The target was streptogramin A acetyltransferase, a bacterial enzyme that inactivates streptogramin A antibiotics by acetylating them. The binder was a nanobody, a single antibody domain that meets its target mainly through three loops, CDR1, CDR2 and CDR3. Both chains were numbered sequentially from the first residue shown.

Target sequence: MAVFLVRMNGLIKKIFKKKEIKEVTTEPPFFTKDVYNNLPYIIGDYTYGKPIVLHWGEKANLYIGKFCSIADNVTIFLGGNHRTDWVSTYPFNVLTDFFPEAGEITGHPSTKGDVIIGNDVWIGHGATILSGVKIGDGAVVGAGAVVTKDVLPYEIVAGNPAKHIKMRFNEEQVSKLLDIKWWDWPVDKIKLNVFLLTSSNLENFIENHTQCNSE

Starting nanobody sequence: QVQLVESGGGLAKPGGSLRLSCVATGTFFELLPMGWYRQAPGKDRELVAEISKGGNINYADSVKGRFTISRDDAKNAVYLQMSDLKSEDTAVYYCNILEIKRKKNGFRWTEYWGQGTRVTVSS

Here is the predicted structure of the unmutated complex.
């Protein structure tokens, strides 16, 4: 009786609460490397999100760095490119049940190569990443963007095809952040610095971590 | 540290051929995509050709059918065979190689660029 009433109350509270805020869950597997632990992808620690990865036997790899934020409905293509430089784009050589004459033809579908996503990258809801793309450390991909070309470190891109919006920081600041590489620090150092990492105090962060140990 | 040694640029006539070479020397881990970019005066740097470790190749549309990229992993080298050269191929060509060090908790990547080699195509 009491156990049943507690479950009923919990359900009712959950129903009404869903209209107020969206809950963040961290239930295992939460981190992307744990979600895909049986797949050949190279994924850094603390990256979260569950991107849909599509390929059809092409030999392209996926690399995702540390501390990336991958929103829902993100799709990553490792291949699937039809040959627009052939007379037909139709995959006759894949459909040999219907076109056995094409059985020995190779090279379709194709890929533009590996997808390599750096560290501290934010990939917005519903974005699409095409094969062969490199996304630099600290970059931002806007919601719904279709990334067809490389993205510079700390660059913000958006749209279809994704275009440059702005840099997060000026060139000197970007260069210093890429030298600091805070995502490669021991986790205890990261924890000691979370107050600066989660702030707008970029100049203080840079000053604290580019100074020679002259003290 | 990795050092890139580029060679093979120079002067060519329209319709001619050149072969660019880039050799990575020094201590390094795994070399993944290797490629060639070019920058003509007053223009942005653009991809010419890129070849992944798995042999996947990406060419710019402007060079398809005329240029051939290849790599030799035993020599840590990437090559660009340029044929049927045109005046619009005149540019500084840069070798680009991406190094990956796999780690227990992910990977570290480093991008290397050559100093550039000039290709001039004129009559």
């Amino acid at each position: 009786m009491a156990v049943f009433l507690v479950r009923m109350n919990g359900l009712i509270k959950k129903i009404f609460k869903k209209k107020e805020i969206k809950e963040v869950t961290t239930e295992p597997p939460f981190f992307t490397k744990d979600v895909y632990n049986n797949l050949p992808y190279i994924i850094g620690d603390y990256t979260y999100g569950k991107p849909i990865v599509l390929h059809w036997g092409e030999k392209a790899n996926l690399y995702i760095g540390k501390f990336c934020s991958i929103a829902d409905n993100v799709t990553i293509f490792l291949g699937g490119n039809h040959r627009t430089d052939w007379v037909s784009t139709y995959p006759f050589n894949v459909l040999t049940d219907f076109f056995p004459e094409a059985g020995e033809i190779t090279g379709h579908p194709s890929t533009k190569g590996d997808v390599i996503i750096g560290n501290d990258v934010w990939i917005g809801h519903g974005a699409t990443i095409l094969s062969g793309v490199k996304i630099g450390d600290g970059a931002v991909v806007g919601a719904g963007a279709v990334v067809t070309k490389d993205v510079l470190p700390y660059e913000i891109v958006a749209g279809n095809p994704a275009k440059h919006i702005k840099m997060r920081f000026n060139e000197e600041q970007v260069s210093k952040l890429l030298d600091i590489k805070w995502w490669d620090w021991p986790v205890d150092k990261i924890k000691l610095n979370v107050f600066l990492l989660t702030s707008s105090n970029l100049e203080n962060f840079i000053e604290n971590h580019t100074q020679c140990n002259s003290e | 540290q990795v050092q890139l040694v580029e060679s093979g640029g120079g002067l060519a006539k329209p319709g001619g051929s050149l072969r660019l070479s880039c050799v990575a020397t020094g201590t390094f881990f795994e070399l993944l995509p290797m490629g060639w970019y070019r920058q003509a005066p007053g223009k942005d740097r653009e991809l010419v050709a890129e070849i992944s470790k798995g042999g996947n190749i990406n060419y710019a549309d402007s060079v398809k059918g005329r240029f051939t990229i290849s790599r030799d992993d035993a020599k840590n080298a990437v090559y660009l065979q340029m044929s049927d050269l045109k005046s619009e191929d005149t540019a500084v060509y840069y070798c680009n190689i991406l190094e990956i060090k796999r780690k227990k908790n992910g990977f570290r990547w480093t991008e290397y660029w050559g100093q550039g080699t000039r290709v001039t195509v004129s009559s």

All structures and outcomes below were computed from modelled interfaces; none was measured in an experiment.

The site on the target combined a greasy patch with charged surroundings. Ile42, Tyr63, Ile64, Ile116 and Ile135 supplied the hydrophobic surface, with Gly65, Gly118 and Gly136 among them. Around it lay the basic residues Lys59, Lys66, Lys112 and Lys134 and the acidic residues Asp45, Asp137 and Asp184.

The starting nanobody covered this patch largely with CDR3. Its Phe107 lay against target Ile42, Tyr63, Ile64, Gly65 and Ile116, and its Trp109 covered Ile116, Gly118, Ile135 and Gly136 while hydrogen-bonding to Asp137. Binder Leu98 and Ile100 added smaller hydrophobic contacts. In CDR2, binder Glu50 formed a salt bridge with target Lys134. This design was the first incumbent.

### Candidate 1: Gly106Gln

The mutation Gly106Gln, in CDR3, brought a large predicted loss, and the incumbent was kept. Gly106 sat between Asn105 and Phe107 and only grazed target Lys33, Ile42, Ile43 and Gly44. With glutamine there, the model gave no reliable placement for the new side chain. A likely reason is size: glycine has no side chain, and a long polar one may not have fitted so close to the target.

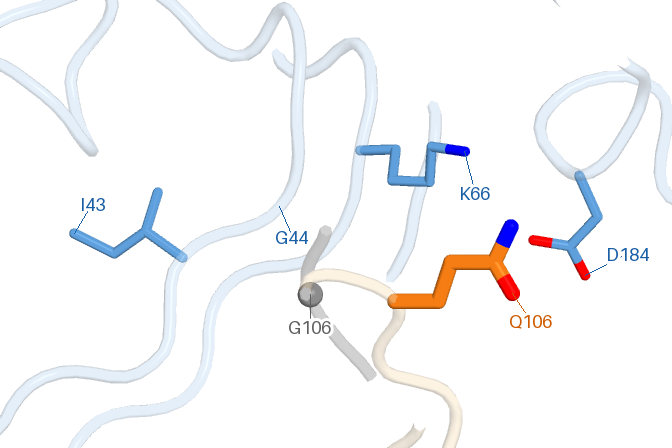
Binder Gly106Gln near target Ile43, Gly44, Lys66 and Asp184, with the old residue in gray, the new one in orange and the target in blue. In every panel, a dashed line is a polar contact in that particular model; the text follows the consensus of the predictions, so the two can differ.

### Candidate 2: Leu98Ile and Phe107Gly

Leu98Ile and Phe107Gly, both in CDR3, were made together, and the candidate fell far behind in the prediction. The incumbent stayed. Leu98 had rested on target Ile116 and Lys134, and Phe107 on the broad patch from Ile42 to Ile116. Neither replacement was placed with confidence. Glycine offers no side chain to cover a hydrophobic surface, which probably contributed, but the pair did not separate the two effects.

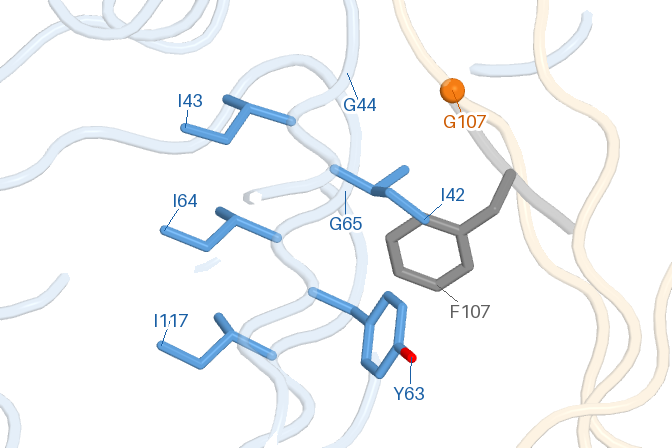
Binder Phe107Gly beside target Ile42, Ile43, Gly44, Tyr63, Ile64, Gly65 and Ile117.

### Candidate 3: Leu98Phe and Arg108Lys

With Leu98Phe and Arg108Lys, computed binding went sharply down, so neither mutation was carried forward. Leu98 had contacted target Ile116 and Lys134, while Arg108 had made only marginal contact with Asp184. The model placed neither new residue reliably. Lysine preserved the positive charge at position 108, whereas phenylalanine added bulk at 98; that bulk may have been the greater disturbance, though the pair could not show it.

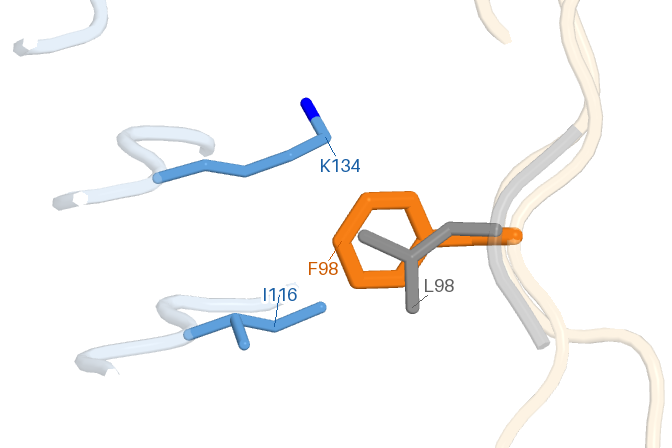
Binder Leu98Phe beside target Ile116 and Lys134.

### Candidate 4: Phe107Ile

Phe107Ile, tested alone, came out far behind the incumbent, which remained in place. The phenylalanine had touched target Ile42, Tyr63, Ile64, Gly65 and Ile116; the isoleucine had no dependable position in the model. Because isoleucine is also hydrophobic, greasiness alone was evidently not enough here. The loss probably reflected the missing aromatic ring and its larger surface.

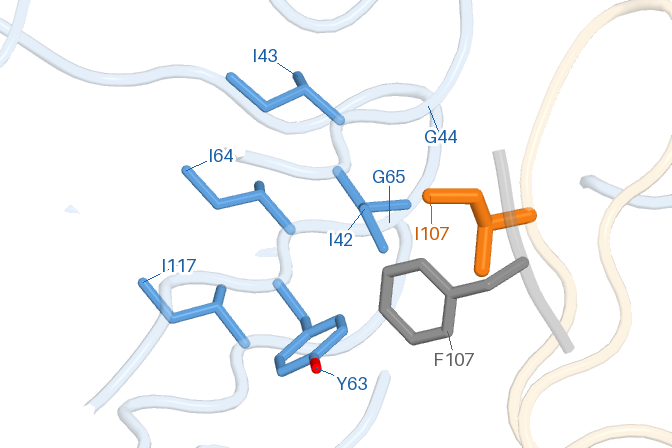
Binder Phe107Ile beside target Ile42, Ile43, Gly44, Tyr63, Ile64, Gly65 and Ile117.

### Candidate 5: Leu98Ile and Phe107Tyr

Leu98Ile was tried again, now with Phe107Tyr, and the prediction again showed a large loss. The incumbent was retained. This time the contacts could be read. Ile98 still met target Ile116 and Lys134, and Tyr107 kept most of the aromatic packing while its side chain gained hydrogen bonds to the backbone of Tyr63 and Ile117. Binder Pro33 also gained contact with Lys134. Against this, Tyr107 lost Ile116, and binder Trp109 lost both its packing and its hydrogen bond to Asp137. The added hydroxyl may have disturbed the neighbouring tryptophan, but the contacts alone did not account for so large a drop.

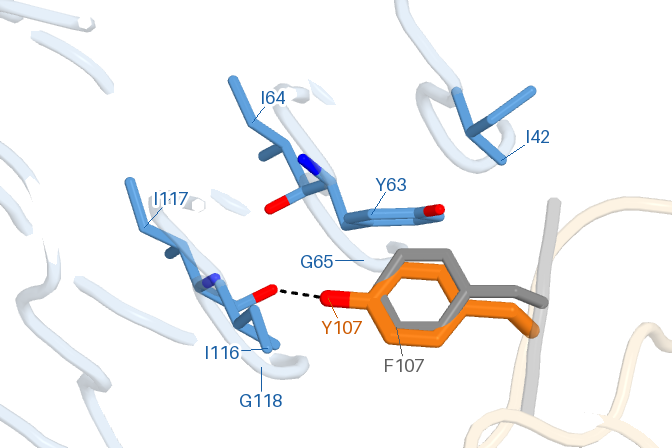
Binder Phe107Tyr beside target Ile42, Tyr63, Ile64, Gly65, Ile116, Ile117 and Gly118.

### Candidate 6: Asn58Trp and Trp109Tyr

Asn58Trp in CDR2 and Trp109Tyr in CDR3 together gave a candidate far behind in the prediction, and the incumbent stood. Asn58 had lain against target Lys112, and Trp109 had covered Ile116, Gly118, Ile135, Gly136 and Asp137. Neither new side chain was confidently placed. The much larger tryptophan at 58 may have been hard to accommodate, but the shared result could not be divided between the mutations.

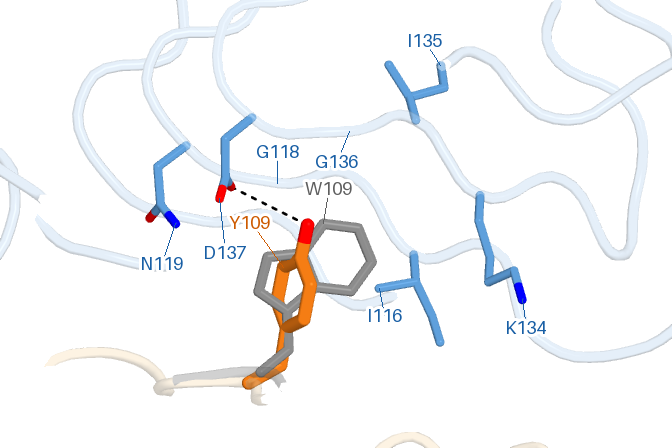
Binder Trp109Tyr beside target Ile116, Gly118, Asn119, Lys134, Ile135, Gly136 and Asp137.

### Candidate 7: Arg102Ile and Trp109Tyr

Arg102Ile joined Trp109Tyr in this candidate, and computed binding was essentially unchanged. Without a gain, it did not replace the incumbent. Ile102 packed against target Ile42, where Arg102 had made only light contact with Ile42 and Tyr63. Tyr109 kept Gly118 and its hydrogen bond to Asp137 but gave up Ile116, Ile135 and Gly136; binder Phe107 also lost Ile116. A hydrophobic gain at 102 may have offset the smaller aromatic surface at 109. The result also showed that Tyr109 did not always bring a large predicted loss.

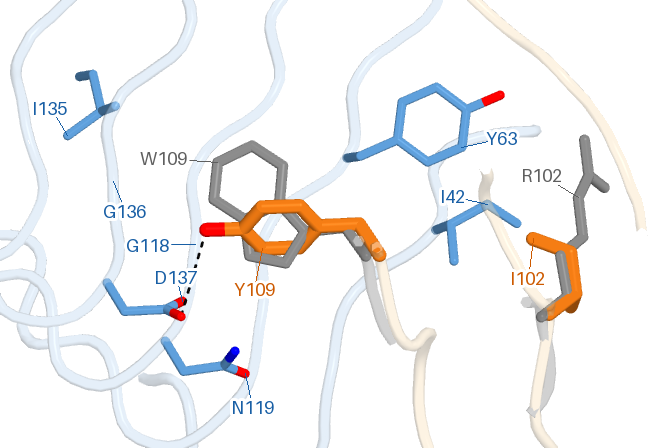
Binder Arg102Ile and Trp109Tyr beside target Ile42, Tyr63, Gly118, Asn119, Ile135, Gly136 and Asp137.

### Candidate 8: Ile100Leu and Arg102Lys

The conservative pair Ile100Leu and Arg102Lys came out behind in the prediction, by a clear but not extreme margin, and was set aside. Leu100 still packed on target Tyr63. Lys102 brushed Ile42 but no longer reached Tyr63, and binder Trp109 lost its packing on Asp137. These were small changes, and they did not fully explain the loss or show which mutation caused it.

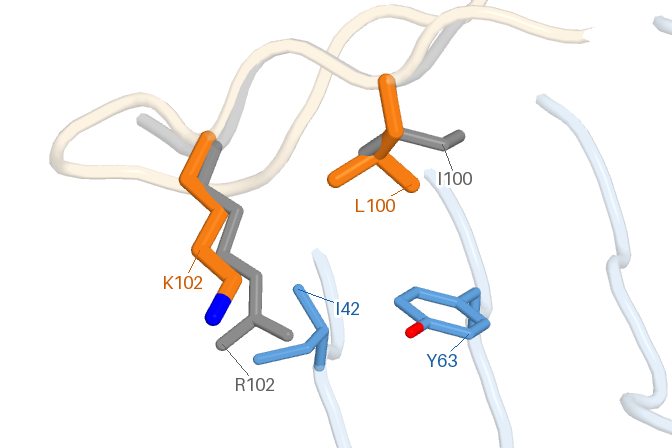
Binder Ile100Leu and Arg102Lys beside target Ile42 and Tyr63.

### Candidate 9: Ile100Met and Trp109Asn

For Ile100Met with Trp109Asn, the predicted loss was large, and the incumbent was unchanged. Ile100 had packed on target Tyr63, and Trp109 had spanned the surface from Ile116 to Asp137. The model could not settle either replacement. Asparagine is small and polar, so it was poorly suited to replace a broad aromatic side chain; methionine's share remained unknown.

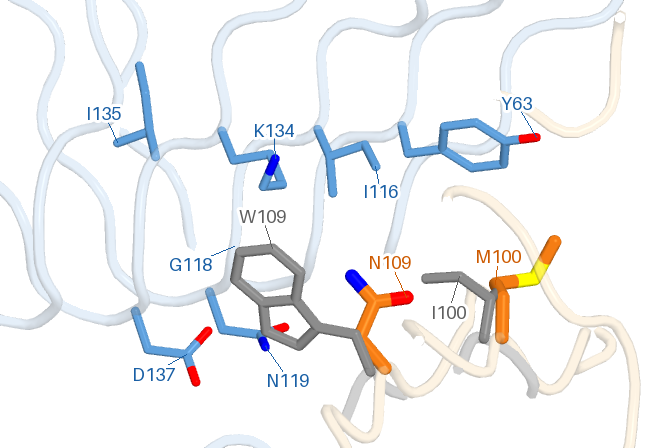
Binder Ile100Met and Trp109Asn beside target Tyr63, Ile116, Gly118, Asn119, Lys134, Ile135 and Asp137.

### Candidate 10: Leu31Ile and Glu111Thr

Leu31Ile in CDR1 and Glu111Thr in CDR3 came out ahead in the prediction, and the candidate became the new incumbent with both mutations carried forward. The contacts offered little explanation. Residue 31 had no steady contact with the target before or after, and Glu111 had only grazed target Lys134, a touch that Thr111 did not keep. Giving up a negative charge near a lysine would not by itself be expected to help, so the source of the gain stayed open.

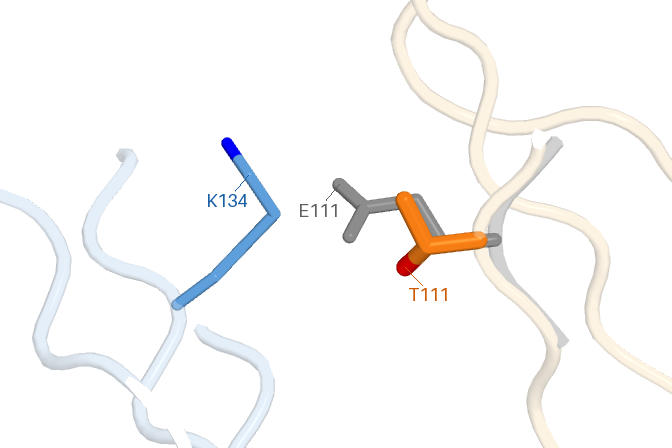
Binder Glu111Thr near target Lys134.

### Candidate 11: Gly54Ala

Gly54Ala, a single mutation in CDR2, gave a further predicted gain and was added to the incumbent. Gly54 had made no steady contact with the target, whereas Ala54 packed against Lys59. The extra methyl group probably helped by touching the carbon chain of that lysine, a small addition that left the rest of the interface in place.

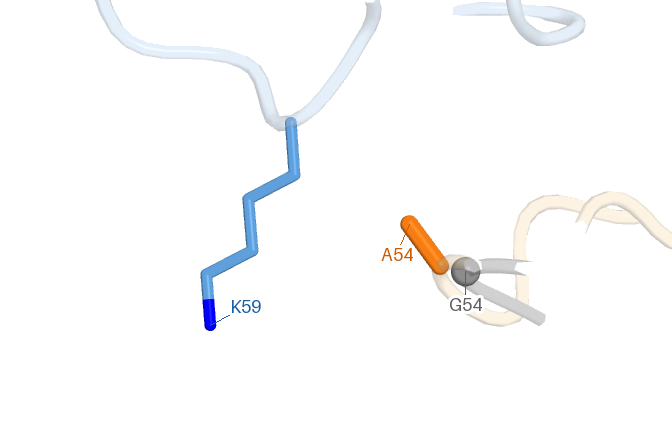
Binder Gly54Ala beside target Lys59.

### Candidate 12: Asn105Arg and Trp109Phe

Asn105Arg and Trp109Phe, both in CDR3, sent computed binding far down, and the incumbent was kept. Asn105 had packed on target Asp45 and shared a backbone-to-backbone hydrogen bond with it; Arg105 only skimmed that residue, despite its opposite charge. Phe109 touched Tyr63 alone, having lost the tryptophan's whole contact surface and the hydrogen bond to Asp137. Nearby, binder Arg102 lost its hydrogen bond to Tyr63, and Phe107 exchanged Ile116 for Ile43. Phenylalanine's side chain cannot hydrogen-bond, which probably counted against it, but the two mutations were not separated.

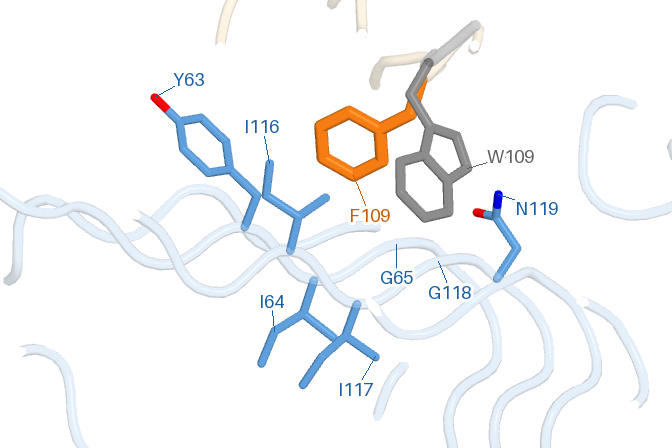
Binder Trp109Phe beside target Tyr63, Ile64, Gly65, Ile116, Ile117, Gly118 and Asn119.

### Candidate 13: Ile100Gln and Arg102Gly

Ile100Gln paired with Arg102Gly was another candidate far behind in the prediction, and it was not adopted. In the incumbent, Ile100 packed on target Tyr63, while Arg102 packed on Ile42 and hydrogen-bonded to Tyr63. Neither replacement had a trustworthy position. One exchanged a hydrophobic side chain for a polar one and the other removed a side chain altogether, so both plausibly weakened this edge of the patch.

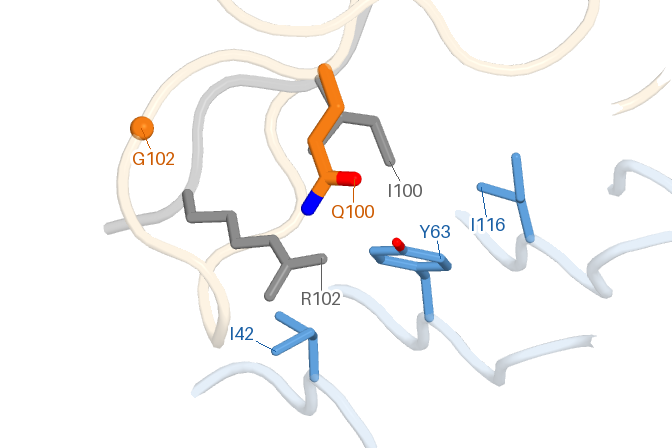
Binder Ile100Gln and Arg102Gly, laid onto the earlier design's pose, beside target Ile42, Tyr63 and Ile116.

### Candidate 14: Phe29Asp and Ile31Leu

Phe29Asp was combined with Ile31Leu, which restored the original residue at 31. The prediction barely moved, and the incumbent was retained. Both positions are in CDR1, and neither touched the target steadily before or after. That absence of contact fits the flat result, although two small opposing effects could not be excluded.

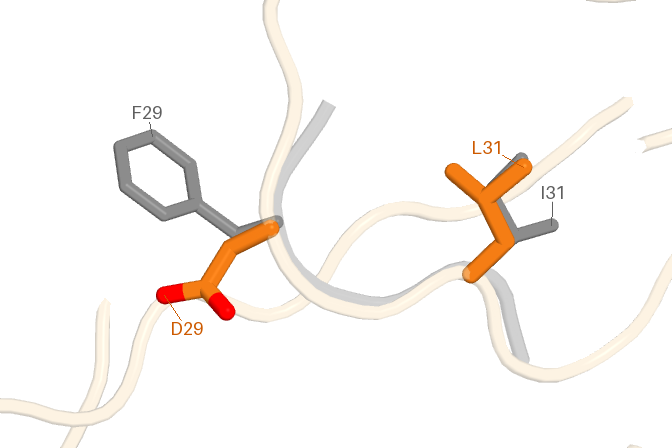
Binder Phe29Asp and Ile31Leu, with no target residue close enough to be drawn.

### Candidate 15: Phe29Glu and Arg102Ile

Phe29Glu in CDR1 and Arg102Ile in CDR3 came out ahead in the prediction, and both were carried into a new incumbent. Residue 29 still had no steady target contact. Ile102 kept the packing on target Ile42 but lost arginine's hydrogen bond to Tyr63, while binder Asn105 gained contact with Lys66. A hydrophobic side chain suits Ile42, which may explain part of the gain; the contribution of Glu29 was not isolated.

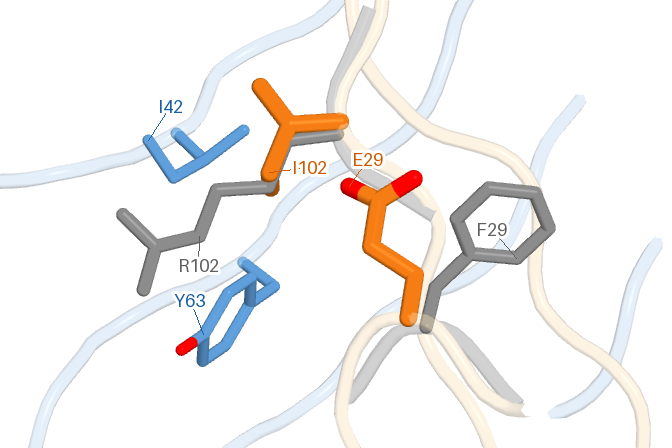
Binder Phe29Glu and Arg102Ile, with target Ile42 and Tyr63.

### Candidate 16: Trp109Lys

Trp109Lys, tested alone, produced a large predicted loss, and the incumbent stood. The tryptophan had covered target Ile116, Gly118, Ile135 and Gly136 and had both packed on and hydrogen-bonded to Asp137. The lysine had no reliable placement. Although its positive charge might have suited Asp137, it lacked the aromatic surface for the hydrophobic neighbours, which probably mattered more.

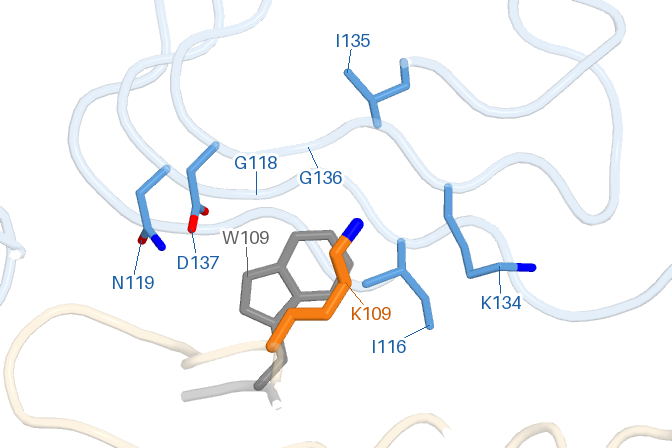
Binder Trp109Lys, laid onto the earlier design's pose, beside target Ile116, Gly118, Asn119, Lys134, Ile135, Gly136 and Asp137.

### The final design

The best design was the incumbent from candidate 15, carrying Phe29Glu, Leu31Ile, Gly54Ala, Arg102Ile and Glu111Thr. Its predicted gain over the starting nanobody was large. The main contacts of Phe107 and Trp109 were preserved, and binder Arg108 now formed a salt bridge with target Asp184.

Final nanobody sequence: QVQLVESGGGLAKPGGSLRLSCVATGTFEEILPMGWYRQAPGKDRELVAEISKAGNINYADSVKGRFTISRDDAKNAVYLQMSDLKSEDTAVYYCNILEIKIKKNGFRWTTYWGQGTRVTVSS

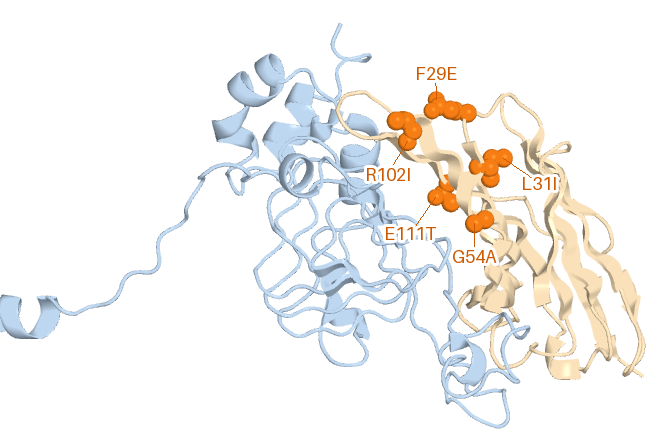
The whole final complex, with the target in pale blue, the nanobody in pale orange and the side chains that differ from the start as orange spheres.

### What this target wants from a binder

The predictions favored a broad aromatic anchor at each of two CDR3 positions. At 107, phenylalanine suited the patch around target Tyr63 and Ile116: isoleucine alone brought a large loss, and glycine and tyrosine did so in pairs. At 109, tryptophan was the best residue tried. Lysine failed alone, asparagine and phenylalanine failed in pairs, and tyrosine held level only alongside Arg102Ile.

Around these anchors, the predictions favored medium-sized hydrophobic residues: leucine at 98 against Ile116, and isoleucine at 100 against Tyr63. Their replacements were tested only in pairs, so that preference is less certain. Isoleucine at 102 suited Ile42, while lysine and glycine there appeared only in losing pairs.

The smaller positions called for restraint. Glycine at 106 was best left without a side chain, and alanine at 54 added a useful touch on Lys59. Asparagine was the safer choice at 58 and 105, though the bulky or charged replacements there were never tested alone. Glu50, paired with Lys134, was never varied, but its charge suits that lysine.

Positions 29, 31 and 111 could change without steady target contact, and the gains that included them remain unexplained. Above all, the predictions advised against shrinking the two aromatic anchors, putting polar groups against the hydrophobic patch, or forcing bulk into tight parts of the loops.